Student: The target is a peptide methionine sulfoxide reductase from Roseobacteraceae, possibly just one domain, with this sequence: MAAFQALPAGTHIGKYQGARYVFSKTSFANGKSWKLVAEQLDGPDYISLNLYALQDRTVIRPCEMSLSKVCDFILGLRPEPEDQ

The starting design is an antibody Fv, numbered sequentially along each chain: VH: DVQLQESGPSLVKPSQTLSLTCSVTGDSITSNYWSWIRKFPGNRLEYMGYVDADGGTTYNPSLKSRISITRDTSKNQYYLDLNSVTTEDTATYYCANGHLSYWGQGTLVTVSA VL: DIVLTQSPATLSVTPGNSVSLSCRASQSIASFLHWYQQKSHESPRLLIKYVKYSLSGIPSRFSGSGSGTDFTLSINSVETEDFGMYFCQQSNQDIPTFGGGTKLEIK

Predicted starting complex, target first:
Amino acid sequence: MAAFQALPAGTHIGKYQGARYVFSKTSFANGKSWKLVAEQLDGPDYISLNLYALQDRTVIRPCEMSLSKVCDFILGLRPEPEDQ
Amino acid sequence: DVQLQESGPSLVKPSQTLSLTCSVTGDSITSNYWSWIRKFPGNRLEYMGYVDADGGTTYNPSLKSRISITRDTSKNQYYLDLNSVTTEDTATYYCANGHLSYWGQGTLVTVSA
Amino acid sequence: DIVLTQSPATLSVTPGNSVSLSCRASQSIASFLHWYQQKSHESPRLLIKYVKYSLSGIPSRFSGSGSGTDFTLSINSVETEDFGMYFCQQSNQDIPTFGGGTKLEIK
């Protein structure tokens, strides 16, 4: 939850395991739900997930891939400064 | 690097099933999702559907129940079956990863009696 | 059901001049808009993801802008290798859709 919350909203560049990704974090349902989509710029990788913030817990729902893949991505993604 | 290659017949008769194979190298088809796209005469592109990492499928509603996308993970291949074709299904067929960053070279399929 | 309308349908240009290609969405797609180039007898080539992020190896003369419903692909100082079809594509839905294309041709 904390790692996901620290990611900036909107579309940005980040690094994961030495590769560059474009990612987009968007909210809906008045901030109760989030979507994260990321694509490797020079490779085949793709991440898509929904995140639902409940009162006592967070639920991550991956789209088209495993939960472990999306969790590892969230924990390892490092946003880059803008205009790089 | 990831490469995709379509194969299959270039001529199919009306009412038959159009069947194509996509061979993927440089990535495992179980790591993400994979799609079929077609380009009609006149340059209109249509995303046909995809198969995801778990083997689940999602299809363009315009193709209704005529489309089937399947895979063979041991061969690292996935397949398109389009049933009951008409001349309106004449198009260049592409396989691509699901988010369309890598495309095959395309194969023209003509539906003609 | 998101319709992407590309304009103009054909754009004739002398090499060295700059052009802009338009893509308009029937509803907001935020920044989920991508640009492809397709030359005769080739597969589509991804140029730009998420409005403005160019892939490696794409010449710097290609740039993208826009948000929501209005998007633009700009080509500074068109070169002869740039002629061909250009498509926009949205990924705001499970089944993406494409624009009808803009043909860039020599004047």
């Amino acid at each position: 939850m904390a790692a996901f919350q620290a990611l900036p909203a909107g579309t940005h560049i980040g690094k994961y395991q030495g590769a560059r990704y474009v990612f987009s974090k968007t909210s809906f349902a008045n901030g109760k739900s989030w979507k994260l989509v990321a694509e490797q710029l020079d490779g085949p990788d793709y991440i898509s997930l929904n995140l639902y913030a409940l009162q006592d817990r967070t639920v991550i729902r991956p789209c088209e891939m495993s939960l472990s893949k999306v969790c590892d991505f969230i924990l390892g993604l490092r946003p880059e400064p803008e205009d790089q | 690097d990831v490469q995709l290659q379509e194969s299959g017949p270039s001529l199919v008769k009306p009412s038959q099933t159009l069947s194509l194979t996509c061979s993927v190298t440089g990535d495992s088809i179980t790591s993400n999702y994979w799609s079929w796209i077609r380009k009609f005469p006149g340059n209109r592109l249509e995303y046909m559907g995809y198969v995801d990492a778990d083997g689940g499928t999602t299809y363009n509603p315009s193709l209704k129940s005529r489309i089937s996308i399947t895979r063979d993970t041991s061969k690292n291949q996935y397949y398109l079956d389009l049933n009951s074709v008409t001349t309106e299904d004449t198009a260049t067929y592409y396989c691509a990863n699901g988010h369309l960053s890598y495309w095959g070279q395309g194969t023209l399929v003509t539906v003609s009696a | 059901d998101i319709v992407l309308t590309q304009s103009p349908a054909t754009l004739s240009v002398t090499p060295g001049n700059s052009v802009s290609l338009s893509c308009r969405a029937s509803q907001s797609i935020a920044s989920f808009l991508h640009w492809y180039q397709q030359k005769s007898h080739e597969s589509p080539r991804l140029l730009i993801k998420y409005v403005k992020y160019s892939l490696s190896g794409i010449p710097s003369r290609f740039s993208g802008s826009g948000s929501g419903t209005d998007f633009t692909l700009s080509i500074n100082s068109v070169e002869t290798e740039d002629f061909g079809m250009y498509f926009c594509q949205q990924s705001n839905q499970d089944i993406p859709t494409f624009g009808g294309g803009t043909k860039l041709e020599i004047k």

How does it sit?

Tutor: The heavy chain covers target Pro44, Tyr46 and Glu64. Light-chain CDR-L2 lies across target strand residues Thr11, Ile13 and Val22 and reaches the loop at Leu41 and Asp42. Both chains meet target Glu39, which forms a salt bridge with light-chain Lys49. All structures and binding effects here are computed, not measured.

Student: Before I put heavy-chain Asn32Asp on the order sheet, does it hurt binding?

Tutor: Yes, predicted binding suffers. In CDR-H1, Asn32 rests against target Tyr46 and hydrogen-bonds to its backbone, whereas the Asp candidate has no reliable pose. Trading a hydrogen-bond donor for a negative charge probably suits this spot poorly.

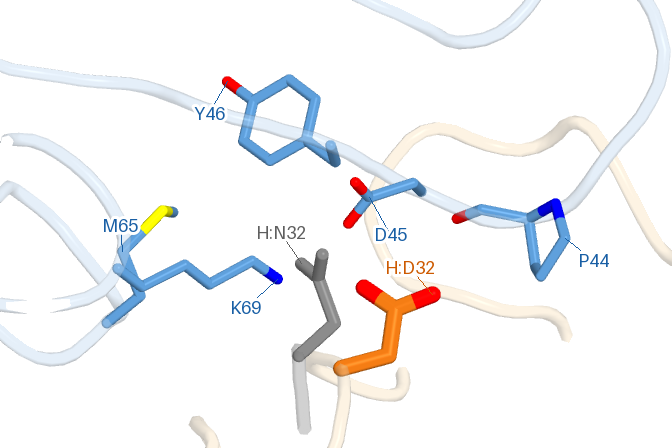
Heavy-chain Asn32Asp near target Pro44, Asp45 and Tyr46, with the old side chain gray, the new one orange and target residues blue. These views use one predicted model apiece and draw its polar contacts as dashes; the text counts only contacts that most of the models share.

Student: Would heavy-chain Ala53Tyr be worth keeping?

Tutor: Not especially; computed binding barely changes. This CDR-H2 position exchanges a backbone hydrogen bond with target Glu64 for contact with Glu64 and Met65. Other hydrogen bonds shift or disappear, so gains and losses may cancel. The starting design remains the current lead.

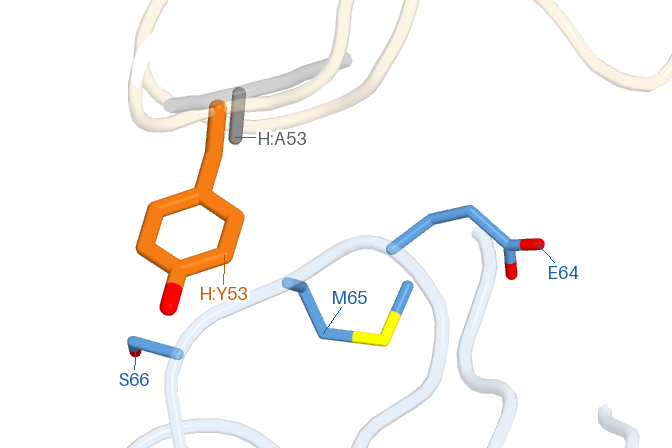
Heavy-chain Ala53Tyr beside target Glu64, Met65 and Ser66.

Student: Can heavy-chain Asp54Asn together with light-chain Pro96Ala be regarded as beneficial?

Tutor: Yes, the pair is predicted to help, and becomes the current lead. In CDR-H2, Asp54 has no stable contact, while Asn grazes target Glu64. Light-chain position 96, in CDR-L3, makes no lasting contact either way. Heavy-chain Asn32 also moves its hydrogen bond from the backbone of target Tyr46 to that of Pro44. Removing a negative charge near target Glu64 may help, but neither change can take the credit alone.

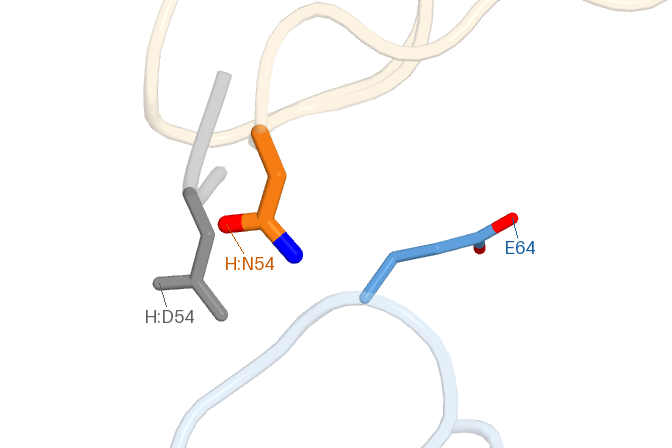
Heavy-chain Asp54Asn near target Glu64.

Student: Does heavy-chain His99Tyr bind more tightly than the current lead?

Tutor: No, predicted binding is weaker. His99, in CDR-H3, fits against target Glu39 and Tyr46, and with Tyr the placement becomes uncertain. The larger ring may not fit there, so His stays.

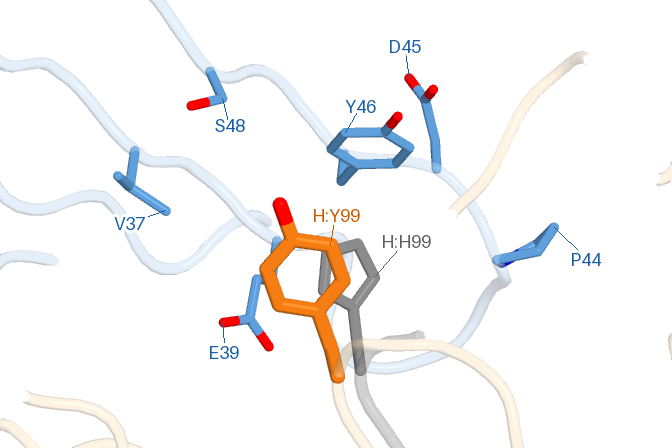
Heavy-chain His99Tyr among target Glu39, Pro44 and Tyr46.

Student: What does light-chain Leu55Arg do?

Tutor: It enhances modelled binding and joins the current lead. Leu55, in CDR-L2, simply leans on target Leu41, whereas Arg hydrogen-bonds to that residue's backbone. A long side chain with donors at its tip seems well suited to reaching this loop.

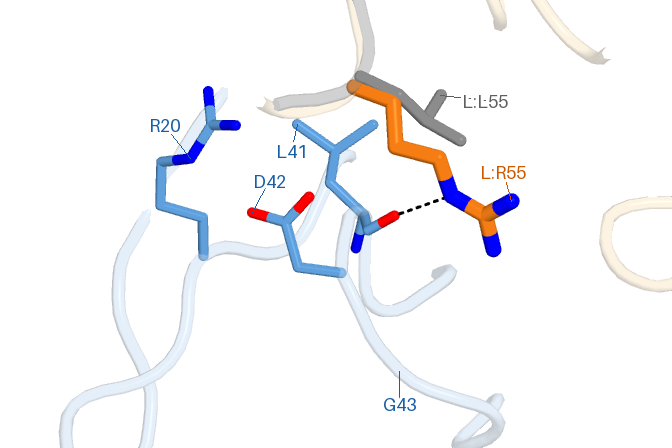
Light-chain Leu55Arg beside target Arg20, Leu41 and Asp42.

Student: Would you expect heavy-chain Leu100Lys to help?

Tutor: No, it should hinder engagement severely. Neither residue keeps contact with the target, and a little reshuffling around target Leu41 doesn't explain the drop. Leu100 may support CDR-H3 or the pairing of the chains, which a charge could disturb.

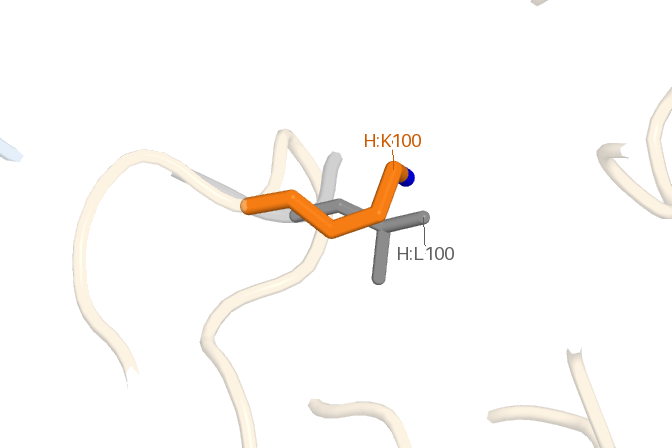
Heavy-chain Leu100Lys, with no target residue close enough to draw.

Student: Would light-chain Tyr53Asp hurt binding?

Tutor: Yes, predicted binding suffers badly. This CDR-L2 tyrosine hydrogen-bonds to the backbone of target Thr11 and spreads over His12, Ile13, Val22 and Leu41. Asp yields no dependable pose, probably because a short, charged side chain cannot cover that largely nonpolar patch.

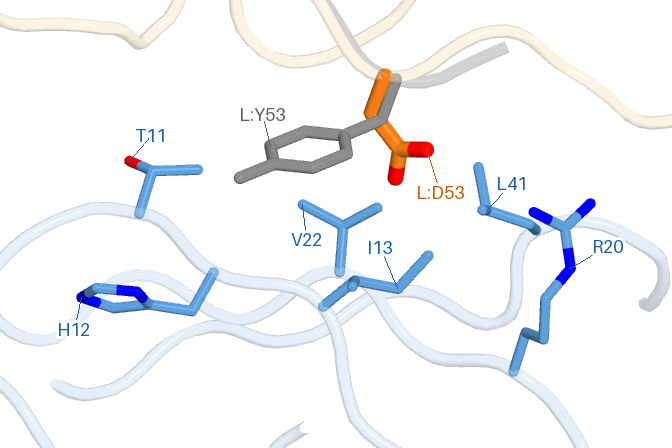
Light-chain Tyr53Asp, laid onto the earlier design's pose, near target Thr11, Ile13, Val22 and Leu41.

Student: And would light-chain Tyr53Met be worth adopting?

Tutor: No, computed binding declines sharply, again without a trustworthy pose. Met is nonpolar but lacks the flat ring and the hydroxyl, so greasiness alone appears insufficient. Tyr stays.

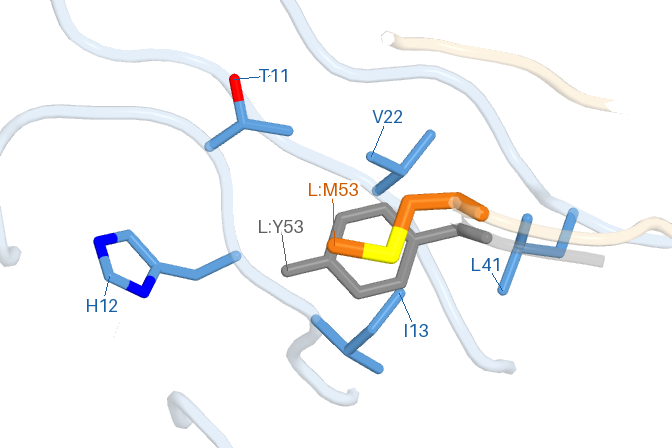
Light-chain Tyr53Met near target Thr11, His12, Ile13 and Val22.

Student: Is heavy-chain Asp27Met beneficial?

Tutor: Yes, it is predicted to be, and the current lead takes it on. Both residues touch target Pro44 from CDR-H1, but Met is plausibly a better partner for a nonpolar ring than a carboxylate is. Meanwhile, light-chain Lys49 replaces light-chain Tyr53 against target Leu41, and that tyrosine gains a hydrogen bond to target Glu82.

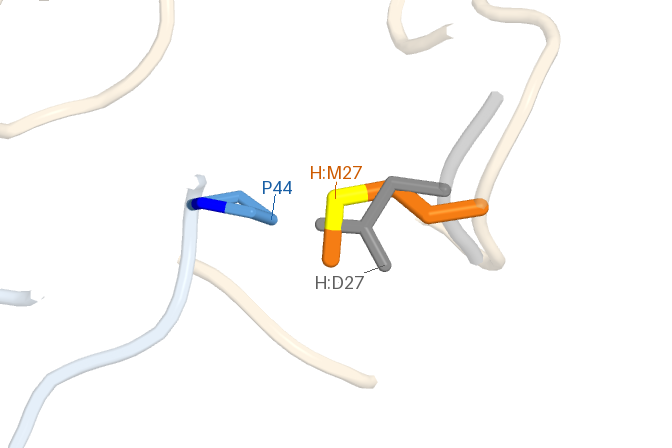
Heavy-chain Asp27Met beside target Pro44.

Student: Does heavy-chain Asn54Ala bind more tightly?

Tutor: No, modelled binding is essentially unchanged, so Asn stays. The faint contact with target Glu64 goes, as does the bond from light-chain Tyr53 to target Glu82. Neither seems to contribute much.

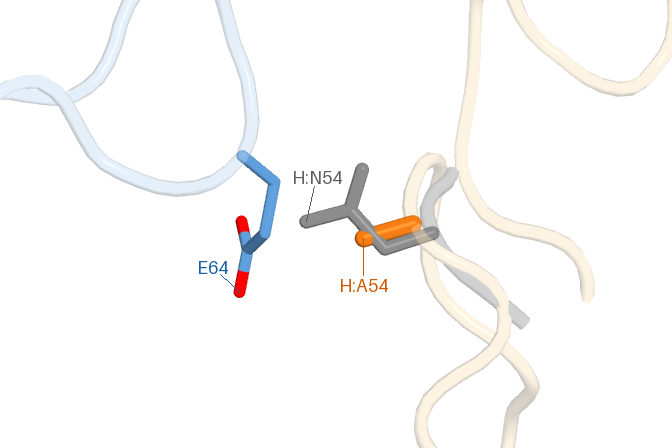
Heavy-chain Asn54Ala near target Glu64.

Student: Explain what light-chain Ser31Asp with light-chain Tyr53Glu does.

Tutor: The pair greatly impairs predicted binding. Ser31, in CDR-L1, only brushes target Thr11, while Tyr53 covers target His12, Ile13 and Val22. With both acidic, no convincing pose emerges. Losing the ring is the likelier cause, given the earlier replacements, but the effects aren't separated.

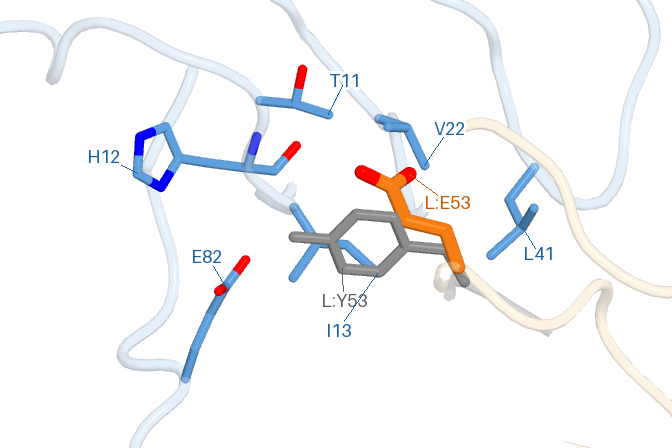
Light-chain Tyr53Glu, laid onto the earlier design's pose, near target Thr11, Ile13, Val22 and Glu82.

Student: Would you expect heavy-chain Tyr33Lys to help?

Tutor: Yes, it should help, and this candidate becomes the current lead. By now Tyr33, in CDR-H1, touches only target Tyr46. Lys keeps that contact and adds a salt bridge to target Glu64. Its hydrocarbon stem can apparently stand in for the ring while its tip meets the acid.

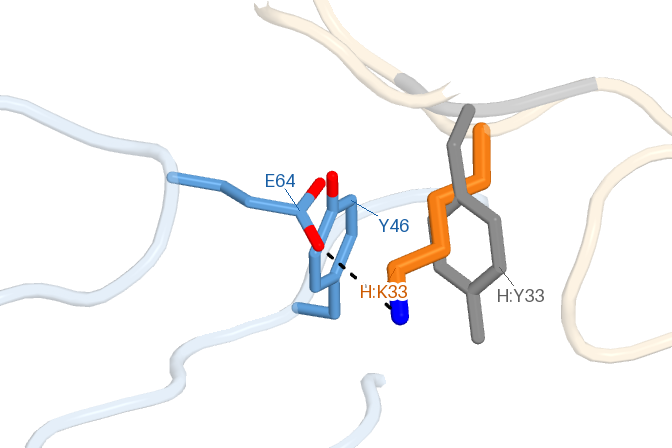
Heavy-chain Tyr33Lys with target Tyr46 and Glu64.

Student: Before I order light-chain Ser56Lys, does it hurt?

Tutor: No, it is essentially neutral in the predictions. Ser56, in CDR-L2, hydrogen-bonds to target Arg20 and Asp42. Lys gives up those side-chain bonds, but lies against Asp42 and retains the backbone bond to it. No salt bridge appears, despite the opposite charges.

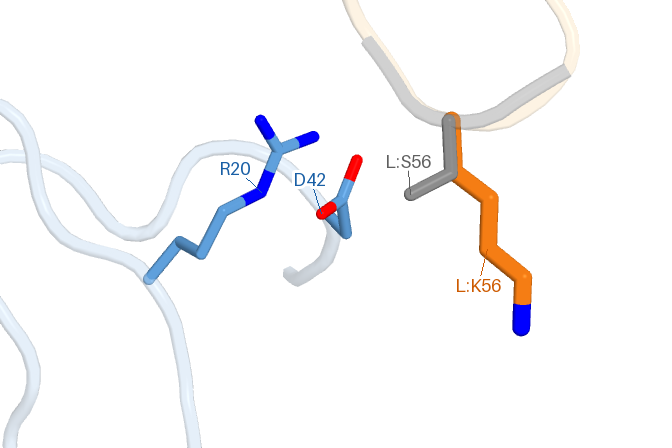
Light-chain Ser56Lys beside target Arg20 and Asp42.

Student: Would light-chain Ser56Gly be worth keeping?

Tutor: Not especially; predicted binding hardly moves, and Ser stays. Only the backbone bond to target Asp42 survives. Ser, Lys and Gly all make it, which suggests that the side chain matters little here.

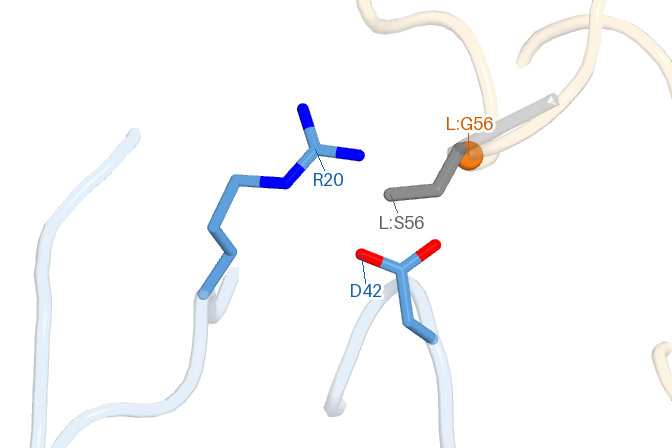
Light-chain Ser56Gly beside target Arg20 and Asp42.

Student: Can heavy-chain Asp52Glu plus light-chain Tyr50Glu be regarded as beneficial?

Tutor: No, the pair is computed to be detrimental. Heavy-chain position 52, in CDR-H2, stays acidic beside target Glu64, and heavy-chain Lys33 loses some contact with that glutamate. In CDR-L2, Tyr50 touches target Thr11 and Val22 and hydrogen-bonds to Glu39. Its replacement keeps the first two contacts and bonds to target Ser24, but puts a negative charge beside Glu39. Repulsion is plausible, though either change could be responsible.

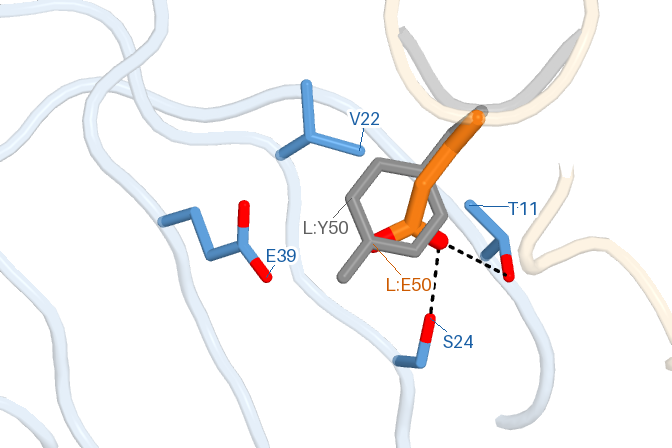
Light-chain Tyr50Glu among target Thr11, Val22, Ser24 and Glu39.

Student: Does heavy-chain His99Leu with heavy-chain Tyr102Ser bind more tightly?

Tutor: No, binding is expected to be weaker. Leu keeps the histidine's contacts with target Glu39 and Tyr46 and adds Pro44. Further along CDR-H3, Ser loses the tyrosine's hold on target Gly43 and Pro44. Uncovering that loop may be the cost, but the pairing leaves this open.

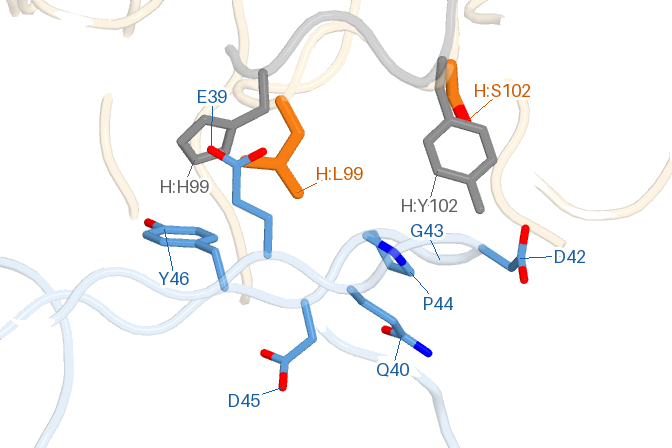
Heavy-chain His99Leu and Tyr102Ser near target Glu39, Gly43, Pro44 and Tyr46.

Student: What does light-chain Tyr53Gln do?

Tutor: It impairs predicted binding. Gln still reaches target Ile13 and Val22 and picks up Leu41, but loses His12, while light-chain Ser31 slips off target Thr11. Like the other replacements, it seems unable to match the ring's broad surface.

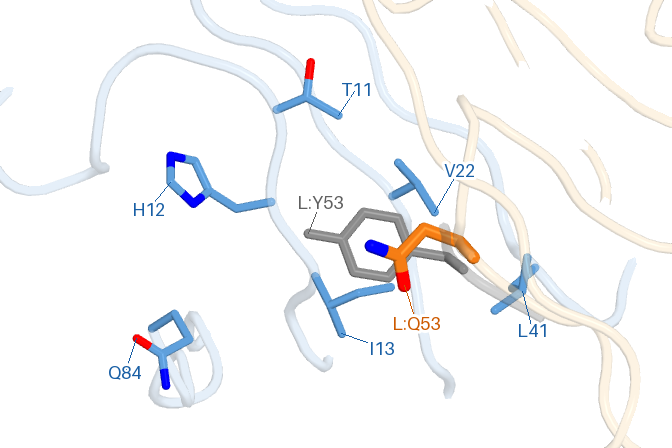
Light-chain Tyr53Gln near target His12, Ile13, Val22 and Leu41.

Student: Would you expect heavy-chain Ser31Thr to help?

Tutor: No, modelled engagement seems unaffected, so Ser stays. Both residues just skim target Tyr46 from CDR-H1, and the extra methyl finds no new partner.

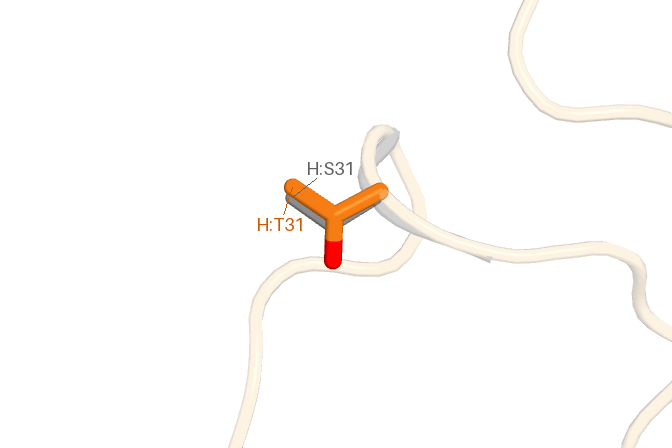
Heavy-chain Ser31Thr, with no target residue close enough to draw.

Student: Which design comes out best overall?

Tutor: The one carrying heavy-chain Asp27Met, Tyr33Lys and Asp54Asn with light-chain Leu55Arg and Pro96Ala. It is predicted to bind far better than the start, with a confidently modelled interface.

Its sequence is: VH: DVQLQESGPSLVKPSQTLSLTCSVTGMSITSNKWSWIRKFPGNRLEYMGYVDANGGTTYNPSLKSRISITRDTSKNQYYLDLNSVTTEDTATYYCANGHLSYWGQGTLVTVSA VL: DIVLTQSPATLSVTPGNSVSLSCRASQSIASFLHWYQQKSHESPRLLIKYVKYSRSGIPSRFSGSGSGTDFTLSINSVETEDFGMYFCQQSNQDIATFGGGTKLEIK

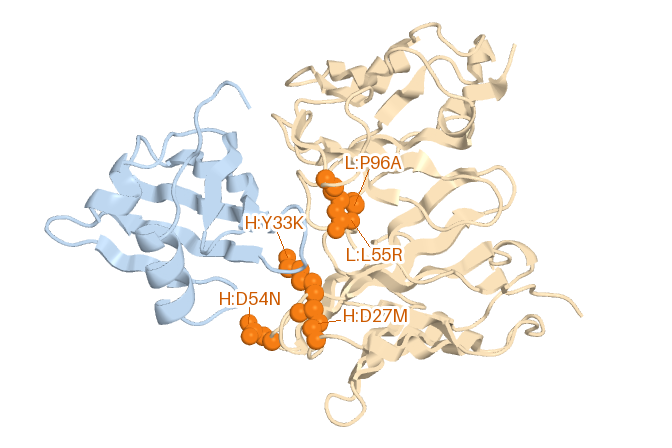
The whole final complex, with the target pale blue, the binder pale orange and side chains that differ from the start as orange spheres.

Student: So what does this target want from a binder?

Tutor: The predictions favor an aromatic ring at light-chain 53 over target His12, Ile13 and Val22, with light-chain Tyr50 and Lys49 meeting target Glu39. They favor a long hydrogen-bond donor at light-chain 55 for the backbone of target Leu41, a nonpolar side chain at heavy-chain 27 against target Pro44, and a positive charge at heavy-chain 33 for target Glu64. Heavy-chain Asn32, His99 and Tyr102 are best retained around target Pro44 and Tyr46, though the case for Tyr102, like that for light-chain Tyr50, rests on a paired change.

Heavy-chain 31, 53 and 54 and light-chain 56 tolerate some variation. The predictions argue against new acidic residues on this face, a larger ring at heavy-chain 99, a lysine in place of heavy-chain Leu100 and, above all, giving up light-chain Tyr53.